User: The target is a DUF2958 domain-containing protein from Hyphomicrobiales.

Target sequence: MKIFTKEILDQLAANGAATRAAQNAGQREPDHVPVVKVFNPYGDATWLLTESDPAEPDRLYGLCDLGMGEPELGYVARSEMESVRVNIGGHGLPLERDLYWSTEEPLSVHTERARQARRIMS

Starting minibinder: QTYSQRAFVALQWLRAEVRRRVRRERGESEEDADRRPSPEEERRIQERYDPIAREVLAAVRAEEAQ

A model of the two together, with the target as the first chain:
């Protein structure tokens, strides 16, 4: 199963381009709706991602929750996410995309909710 | 190349710590913690992250081999 489909990557890139344009114009950055939820099916780590950087497409941005009570906005490398293998009974299992997940709430709403709960609530 | 869960978590901690350090060096307040790094800040963050990430991976792998 792919974590990042072409459609997801295209939307992440479009969002990143919009953010870069706002930055270059000295305007407020858009508050994007998360495009994809990635998680560790055998642990508590979850990511809600909104953008890829047009200058460095491997750099993804979003709400990062490592399962340690400190969700925070930040960057993660797509290549690193795709490379993770969780050791279950001698088998290396990948992170997963939540196939049935969607949201209409912008990242700022998810972030504030997660900080109060000390975990992503989505 | 693949990463164990432990290595990946360590790398994510490193990214957060490097970002916080670069912000402190630039004199930014913690009230702006949600402000996204500028392209120049991100380049500085990446330049610091990459070599340290290699050291962190090496250390975690050495520990896992014991």
């Amino acid at each position: 199963m792919k974590i990042f489909t072409k459609e997801i990557l295209d939307q992440l890139a479009a969002n990143g381009a919009a953010t870069r344009a706002a930055q270059n114009a000295g305007q407020r950055e858009p508050d994007h709706v998360p495009v994809v939820k990635v998680f560790n099916p055998y642990g508590d780590a979850t990511w809600l991602l909104t953008e890829s950087d047009p200058a460095e497409p491997d750099r993804l941005y979003g709400l990062c929750d490592l399962g340690m009570g400190e969700p925070e906005l930040g960057y993660v490398a797509r290549s690193e996410m795709e490379s993770v293998r969780v050791n279950i009974g001698g088998h290396g299992l990948p992170l997963e995309r939540d196939l049935y997940w969607s949201t209409e709430e912008p990242l700022s709403v998810h972030t504030e909710r997660a900080r109060q709960a000390r975990r992503i609530m989505s | 190349q693949t990463y164990s869960q432990r290595a990946f978590v360590a790398l994510q901690w490193l990214r957060a710590e490097v970002r916080r350090r670069v912000r402190r060096e630039r004199g930014e307040s913690e009230e702006d913690a949600d402000r996204r790094p500028s392209p120049e800040e991100e380049r500085r963050i990446q330049e610091r992250y990459d070599p340290i990430a290699r050291e962190v991976l090496a250390a975690v792998r050495a520990e896992e081999a014991q």

All structures and binding effects here are computed predictions, not measurements.

What does the binder swap Q1N do?

Advisor: Predicted binding is about the same. In the binder's opening loop, Q1 makes a backbone hydrogen bond to target S83, which the shorter asparagine only grazes. The starting design remains the parent sequence.

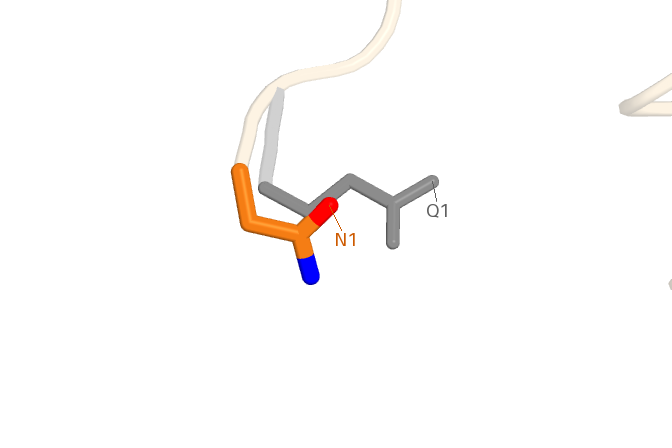
Q1N, with the old side chain gray and the new one orange; target residues, otherwise blue, are too distant to appear. Dashes in these pictures mark polar contacts in a single prediction; the discussion ignores those that don't recur across predictions.

User: What about P37Y?

Advisor: It gives a predicted gain and joins the parent sequence. The loop proline rests against target Y75, while tyrosine hardly reaches it, so the benefit may be indirect. Binder Q12, R19 and R36 all gain contacts with Y75, although R19 loses its salt bridge to target E72.

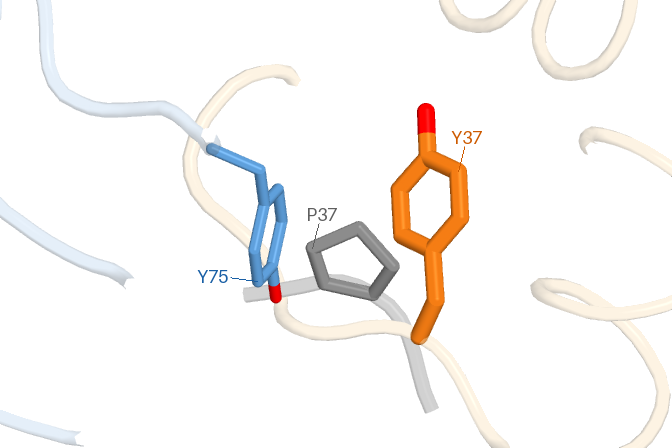
P37Y beside target Y75.

User: And L11F?

Advisor: This variant is predicted to bind worse and is dropped. L11, in the binder's first helix, just brushes target E80. Phenylalanine yields no reliable bound structure, so crowding by the ring is only a guess.

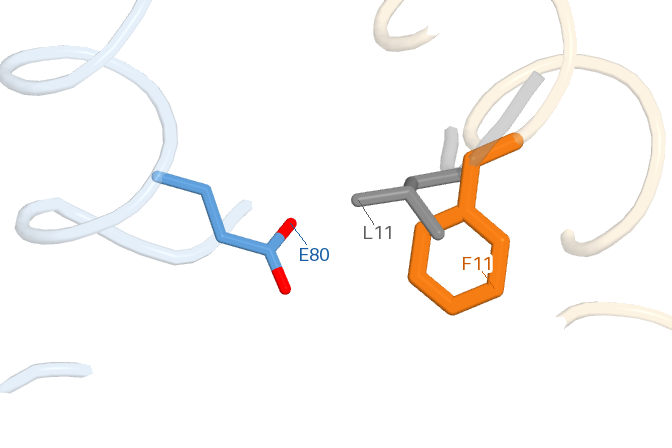
L11F beside target E80.

User: How does S4N fare?

Advisor: It brings a predicted loss, so serine stays. This loop residue lightly touches target R85. The asparagine variant cannot be placed with confidence, leaving the loss unexplained.

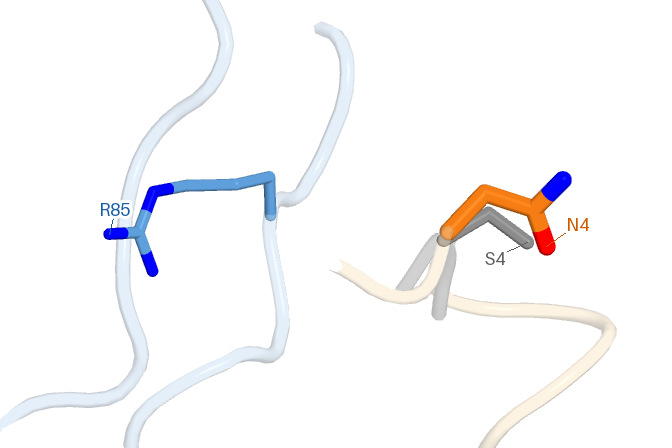
S4N near target R85.

User: What happens with Q12M?

Advisor: The variant is predicted to bind worse. From the first helix, binder Q12 lies against target L66 and V76 and hydrogen-bonds to the Y75 backbone. Methionine keeps the packing and adds target C64, but lacks the amide for that bond. The extra nonpolar contact apparently does not compensate, and Q12 stays.

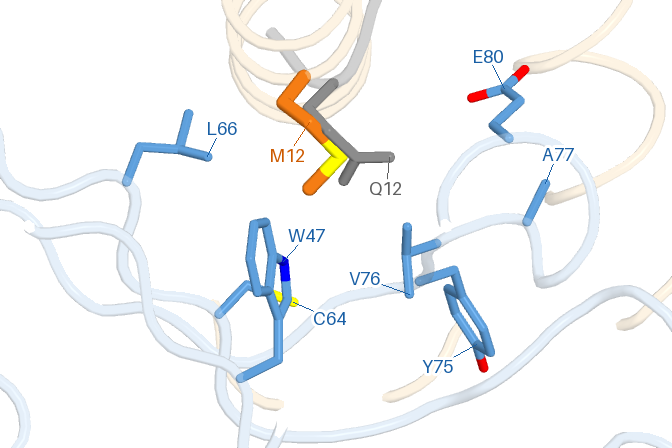
Q12M among target residues including C64, L66, Y75 and V76.

User: And R36V?

Advisor: That is a large predicted loss. Binder loop residue R36 forms salt bridges with target E29 and E51, leans on Y61 and hydrogen-bonds to Y75. The valine variant has no trustworthy pose, but a short, uncharged side chain presumably cannot serve this acidic patch.

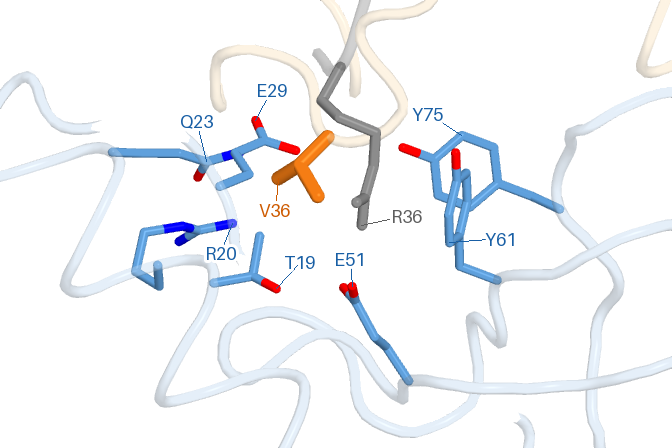
R36V laid onto the earlier design's pose, near target E29, E51, Y61 and Y75.

User: What does Q1N do now that the binder carries Y37?

Advisor: Again, predicted binding hardly changes, and Q1 stays. The backbone hydrogen bond to target S83 fades to a light touch, suggesting that this terminal bond contributes little.

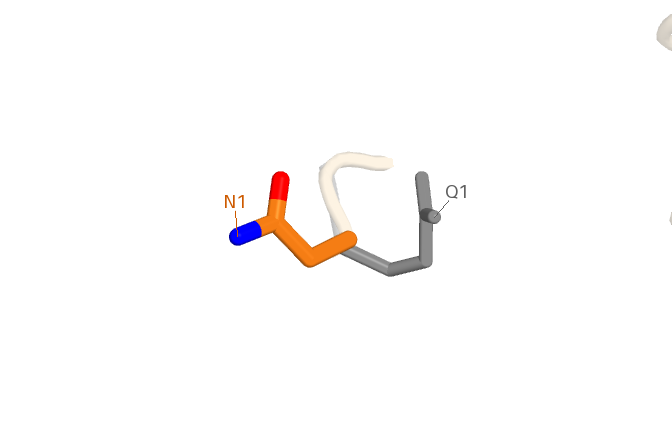
Q1N, with no target residue close enough to draw.

User: How about Q12P?

Advisor: It is predicted to bind far worse. No dependable pose emerges, but proline lacks the amide that reaches the target Y75 backbone. It also has no backbone NH, so it may distort the helix facing target L66 and V76.

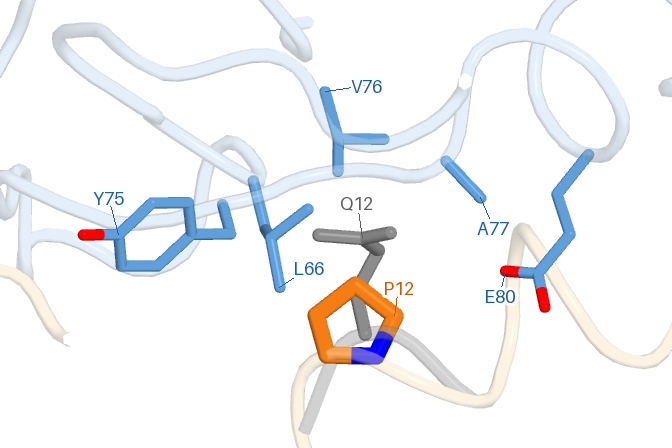
Q12P laid onto the earlier design's pose, near target L66, Y75 and V76.

User: What comes of V9L?

Advisor: A predicted gain, which the parent sequence takes up. Valine in the first helix only skims target L66 and M68, whereas leucine settles against L66, probably because it reaches farther toward this hydrophobic patch. Binder Q5 and F8 also gain packing on target V86 and L95, respectively, while hydrogen bonds to target N40 and E80 disappear.

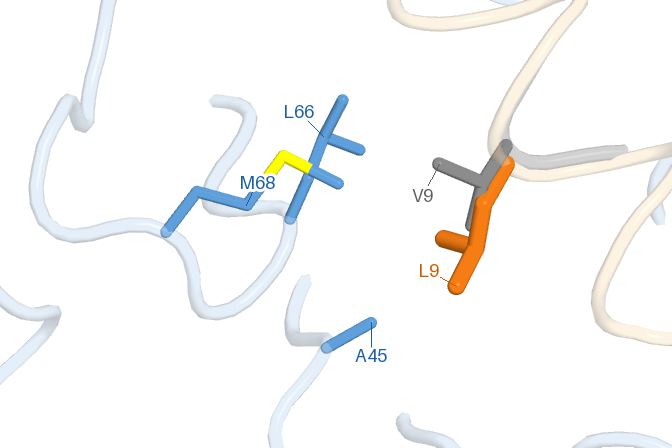
V9L near target A45, L66 and M68.

User: And E42S?

Advisor: This variant is predicted to bind better and becomes the parent sequence. In the binder's second helix, E42 lies against target Y75. Serine instead hydrogen-bonds to target D53 and R59, with a backbone bond to R59 as well. A small, neutral hydroxyl plausibly fits beside D53 better than another negative charge. Binder L11 also gains contact with target E80, though binder R15 now sits near the like-charged R59.

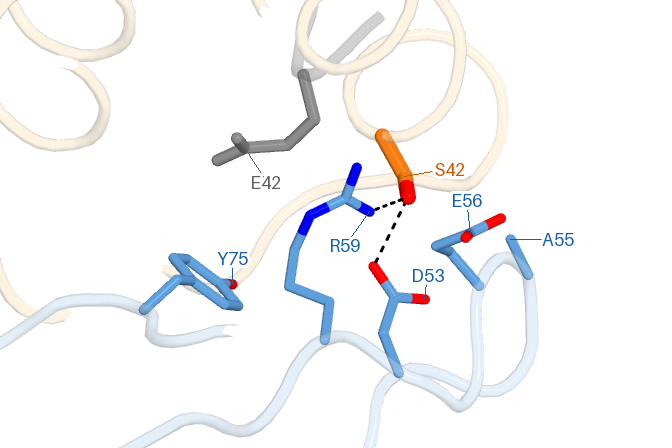
E42S with target D53, A55, E56, R59 and Y75.

User: What about V60I?

Advisor: The prediction is essentially unchanged, so V60 stays. Neither side chain at this second-helix position makes lasting contact with the target.

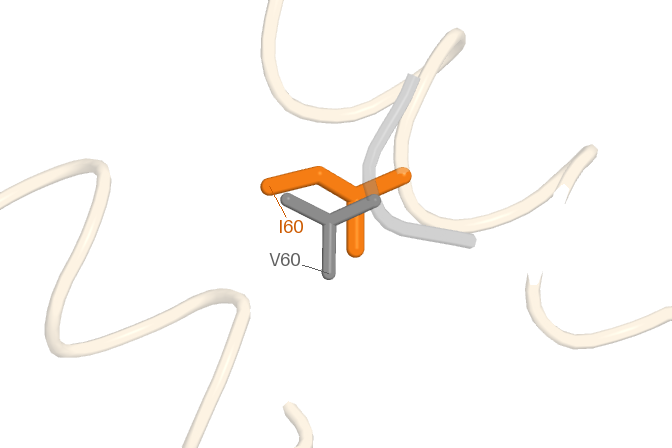
V60I, with no target residue within drawing range.

User: What does Y37F do?

Advisor: It causes a large predicted loss. In the current parent sequence, Y37 makes backbone hydrogen bonds to target R20, Q23 and Y75 and nestles against R59 and Y75. Phenylalanine only grazes Q23 and Y75, and binder Q12 loses its hold on target Y75 and V76. Only a hydroxyl is removed, yet the loop seems to sit differently; the contacts do not say why.

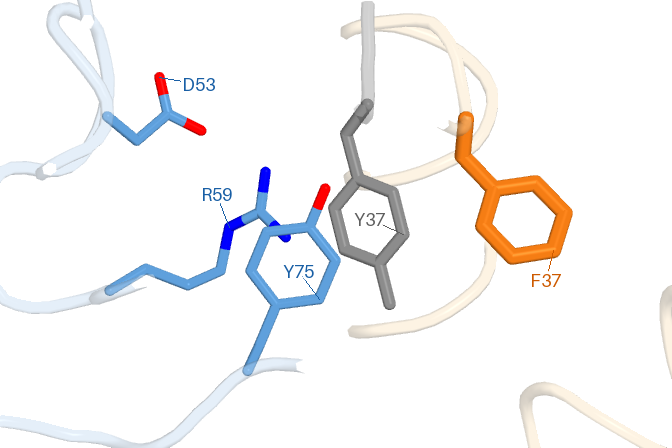
Y37F with target D53, R59 and Y75.

User: And R15L?

Advisor: Binding is predicted to be worse, so R15 stays. This first-helix arginine touches target A77 and forms a salt bridge with E80, while leucine rests on target Y75. Binder R36 and Y37 also lose backbone bonds to target Q23. These losses likely outweigh any relief from repulsion by target R59.

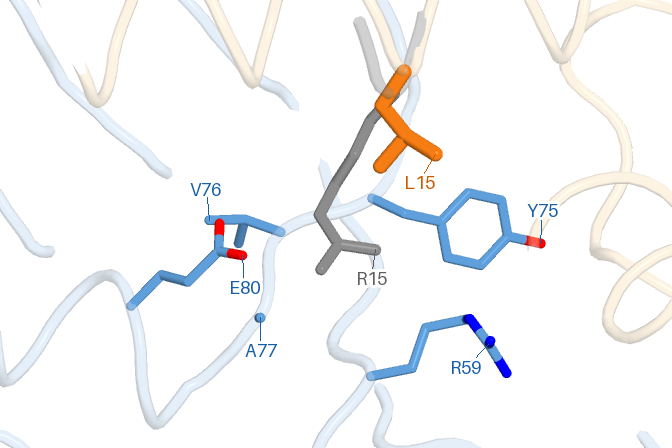
R15L with target R59, Y75, V76, A77 and E80.

User: How does Y37V compare?

Advisor: It is predicted to bind about as well, and the parent sequence keeps Y37. Valine retains the packing and backbone bond to target Y75, without the bonds to R20 and Q23, and binder R19 gains contact with Y75. Neither ring nor hydroxyl appears essential, then. The Y75 backbone bond, missing with phenylalanine, may matter more.

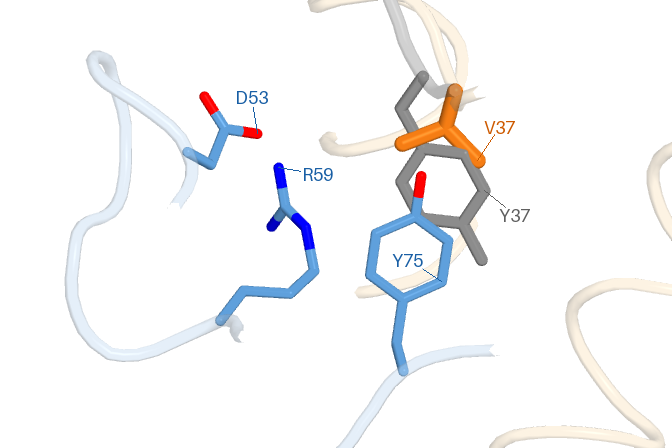
Y37V with target D53, R59 and Y75.

User: What about going back to proline with Y37P?

Advisor: The result is a predicted loss. Proline still lies against target Y75, but all three backbone bonds vanish, as does the one from binder D34 to target Y61. Proline's rigidity and missing NH may keep the loop from making these bonds.

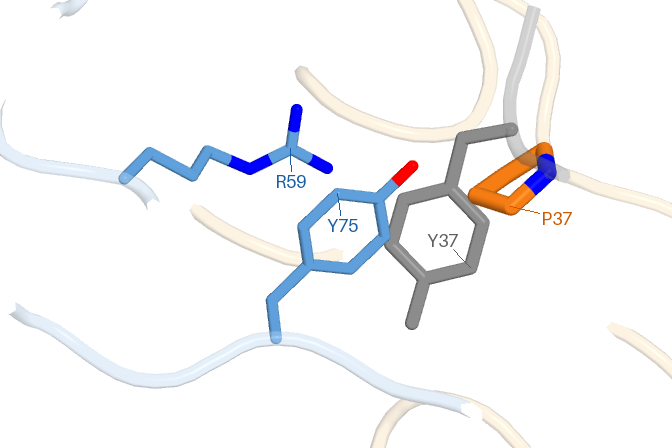
Y37P near target R59 and Y75, with the old binder laid onto the new pose.

User: And D34Y?

Advisor: This variant is predicted to bind far worse. Binder loop residue D34 makes a backbone bond to target Y61 and sits against L73. Tyrosine instead meets target T111 and R115 and bonds to the P71 backbone, while binder Q12 loses target Y75 and V76. The bulky ring may draw the loop out of place.

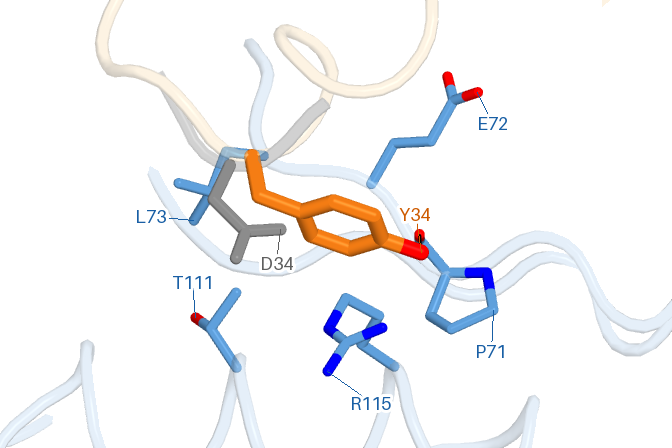
D34Y near target P71, L73, T111 and R115, with the old binder laid onto the new pose.

User: What happens with R36Y?

Advisor: A large predicted loss follows. Binder R36 now combines its salt bridges to target E29 and E51 with hydrogen bonds to T19, Q23, E29 and P30. Tyrosine bonds to E51 and touches target T19, R20, D53 and P54, but carries no charge. Binder R35 takes over both salt bridges without rescuing the variant, suggesting that the charge must come from the proper point in the loop.

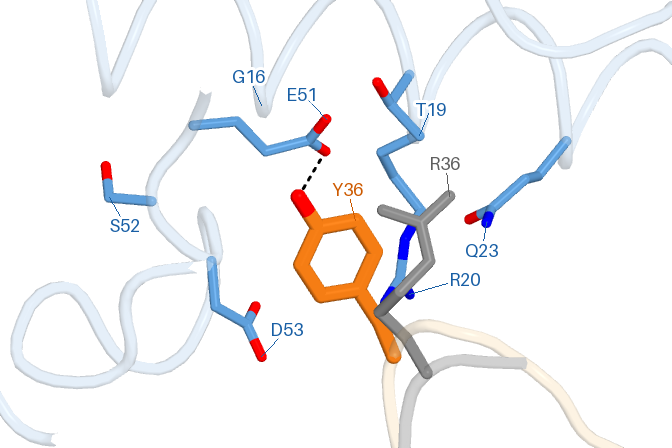
R36Y near target T19, R20, E51 and D53, with the old binder laid onto the new pose.

User: How about R26A?

Advisor: It is predicted to bind better, and A26 enters the parent sequence. Neither residue at this first-helix position steadily touches the target. Binder Q46 gains contact with target E56, but the contacts offer no direct explanation.

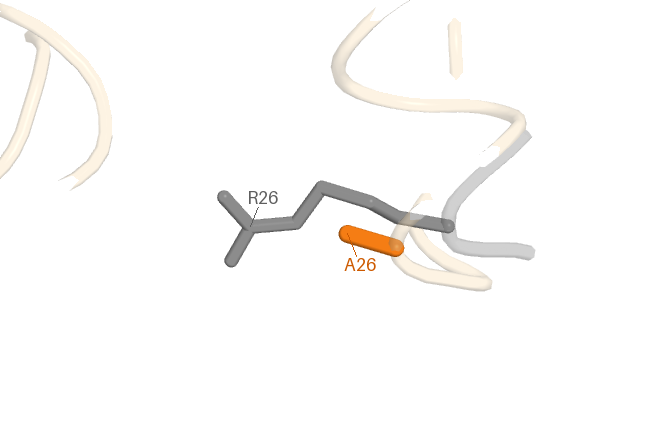
R26A, with no target residue near enough to show.

User: And D34L?

Advisor: The predicted loss is large, so D34 stays. Leucine trades target Y61 and L73 for E72, T111 and R115. Along the first helix, binder F8 and Q12 lose target V76, despite new contacts nearby. As with tyrosine, a larger, uncharged residue seems to shift the binder's seating.

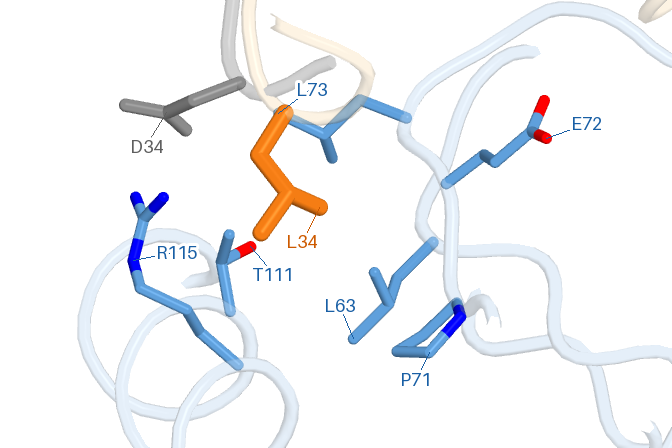
D34L near target E72, L73, T111 and R115, with the old binder laid onto the new pose.

User: Which design is best overall?

Advisor: The one carrying V9L, R26A, P37Y and E42S. It is predicted to bind far better than the start, with a confidently modeled interface.

Final sequence: QTYSQRAFLALQWLRAEVRRRVRREAGESEEDADRRYSPEESRRIQERYDPIAREVLAAVRAEEAQ

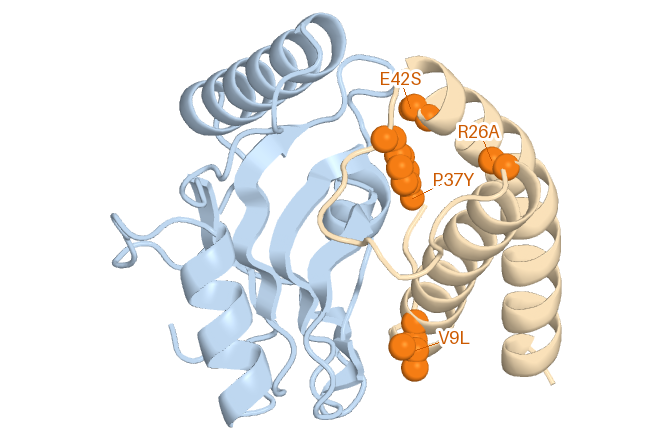
The final complex, with the target pale blue, the binder pale orange and side chains that differ from the start as orange spheres.

User: What does this target want from a binder?

Advisor: The predictions favor a precisely seated loop: arginine at binder position 36 for target E29 and E51, aspartate at 34 with its backbone bond to target Y61, and tyrosine or valine at 37 with a backbone bond to target Y75.

On the first helix, they favor leucine at 9 for target L66 and M68, glutamine at 12 beside target V76, and arginine at 15 for target E80. Binder Y3 bonds to the backbone of target S83 and R85, and binder F8 lies among target W47, V76, M81 and V84, though no variant tests either. Serine suits position 42, facing target D53 and R59, and alanine is favored at 26 for unclear reasons.

They disfavor valine or tyrosine at 36, bulky replacements at 34, phenylalanine or proline at 37, methionine or proline at 12, leucine at 15, phenylalanine at 11 and asparagine at 4. Added hydrophobic contact appears useful where it reaches a nonpolar patch, but a poor trade for the polar bonds at positions 12, 15, 34 and 36.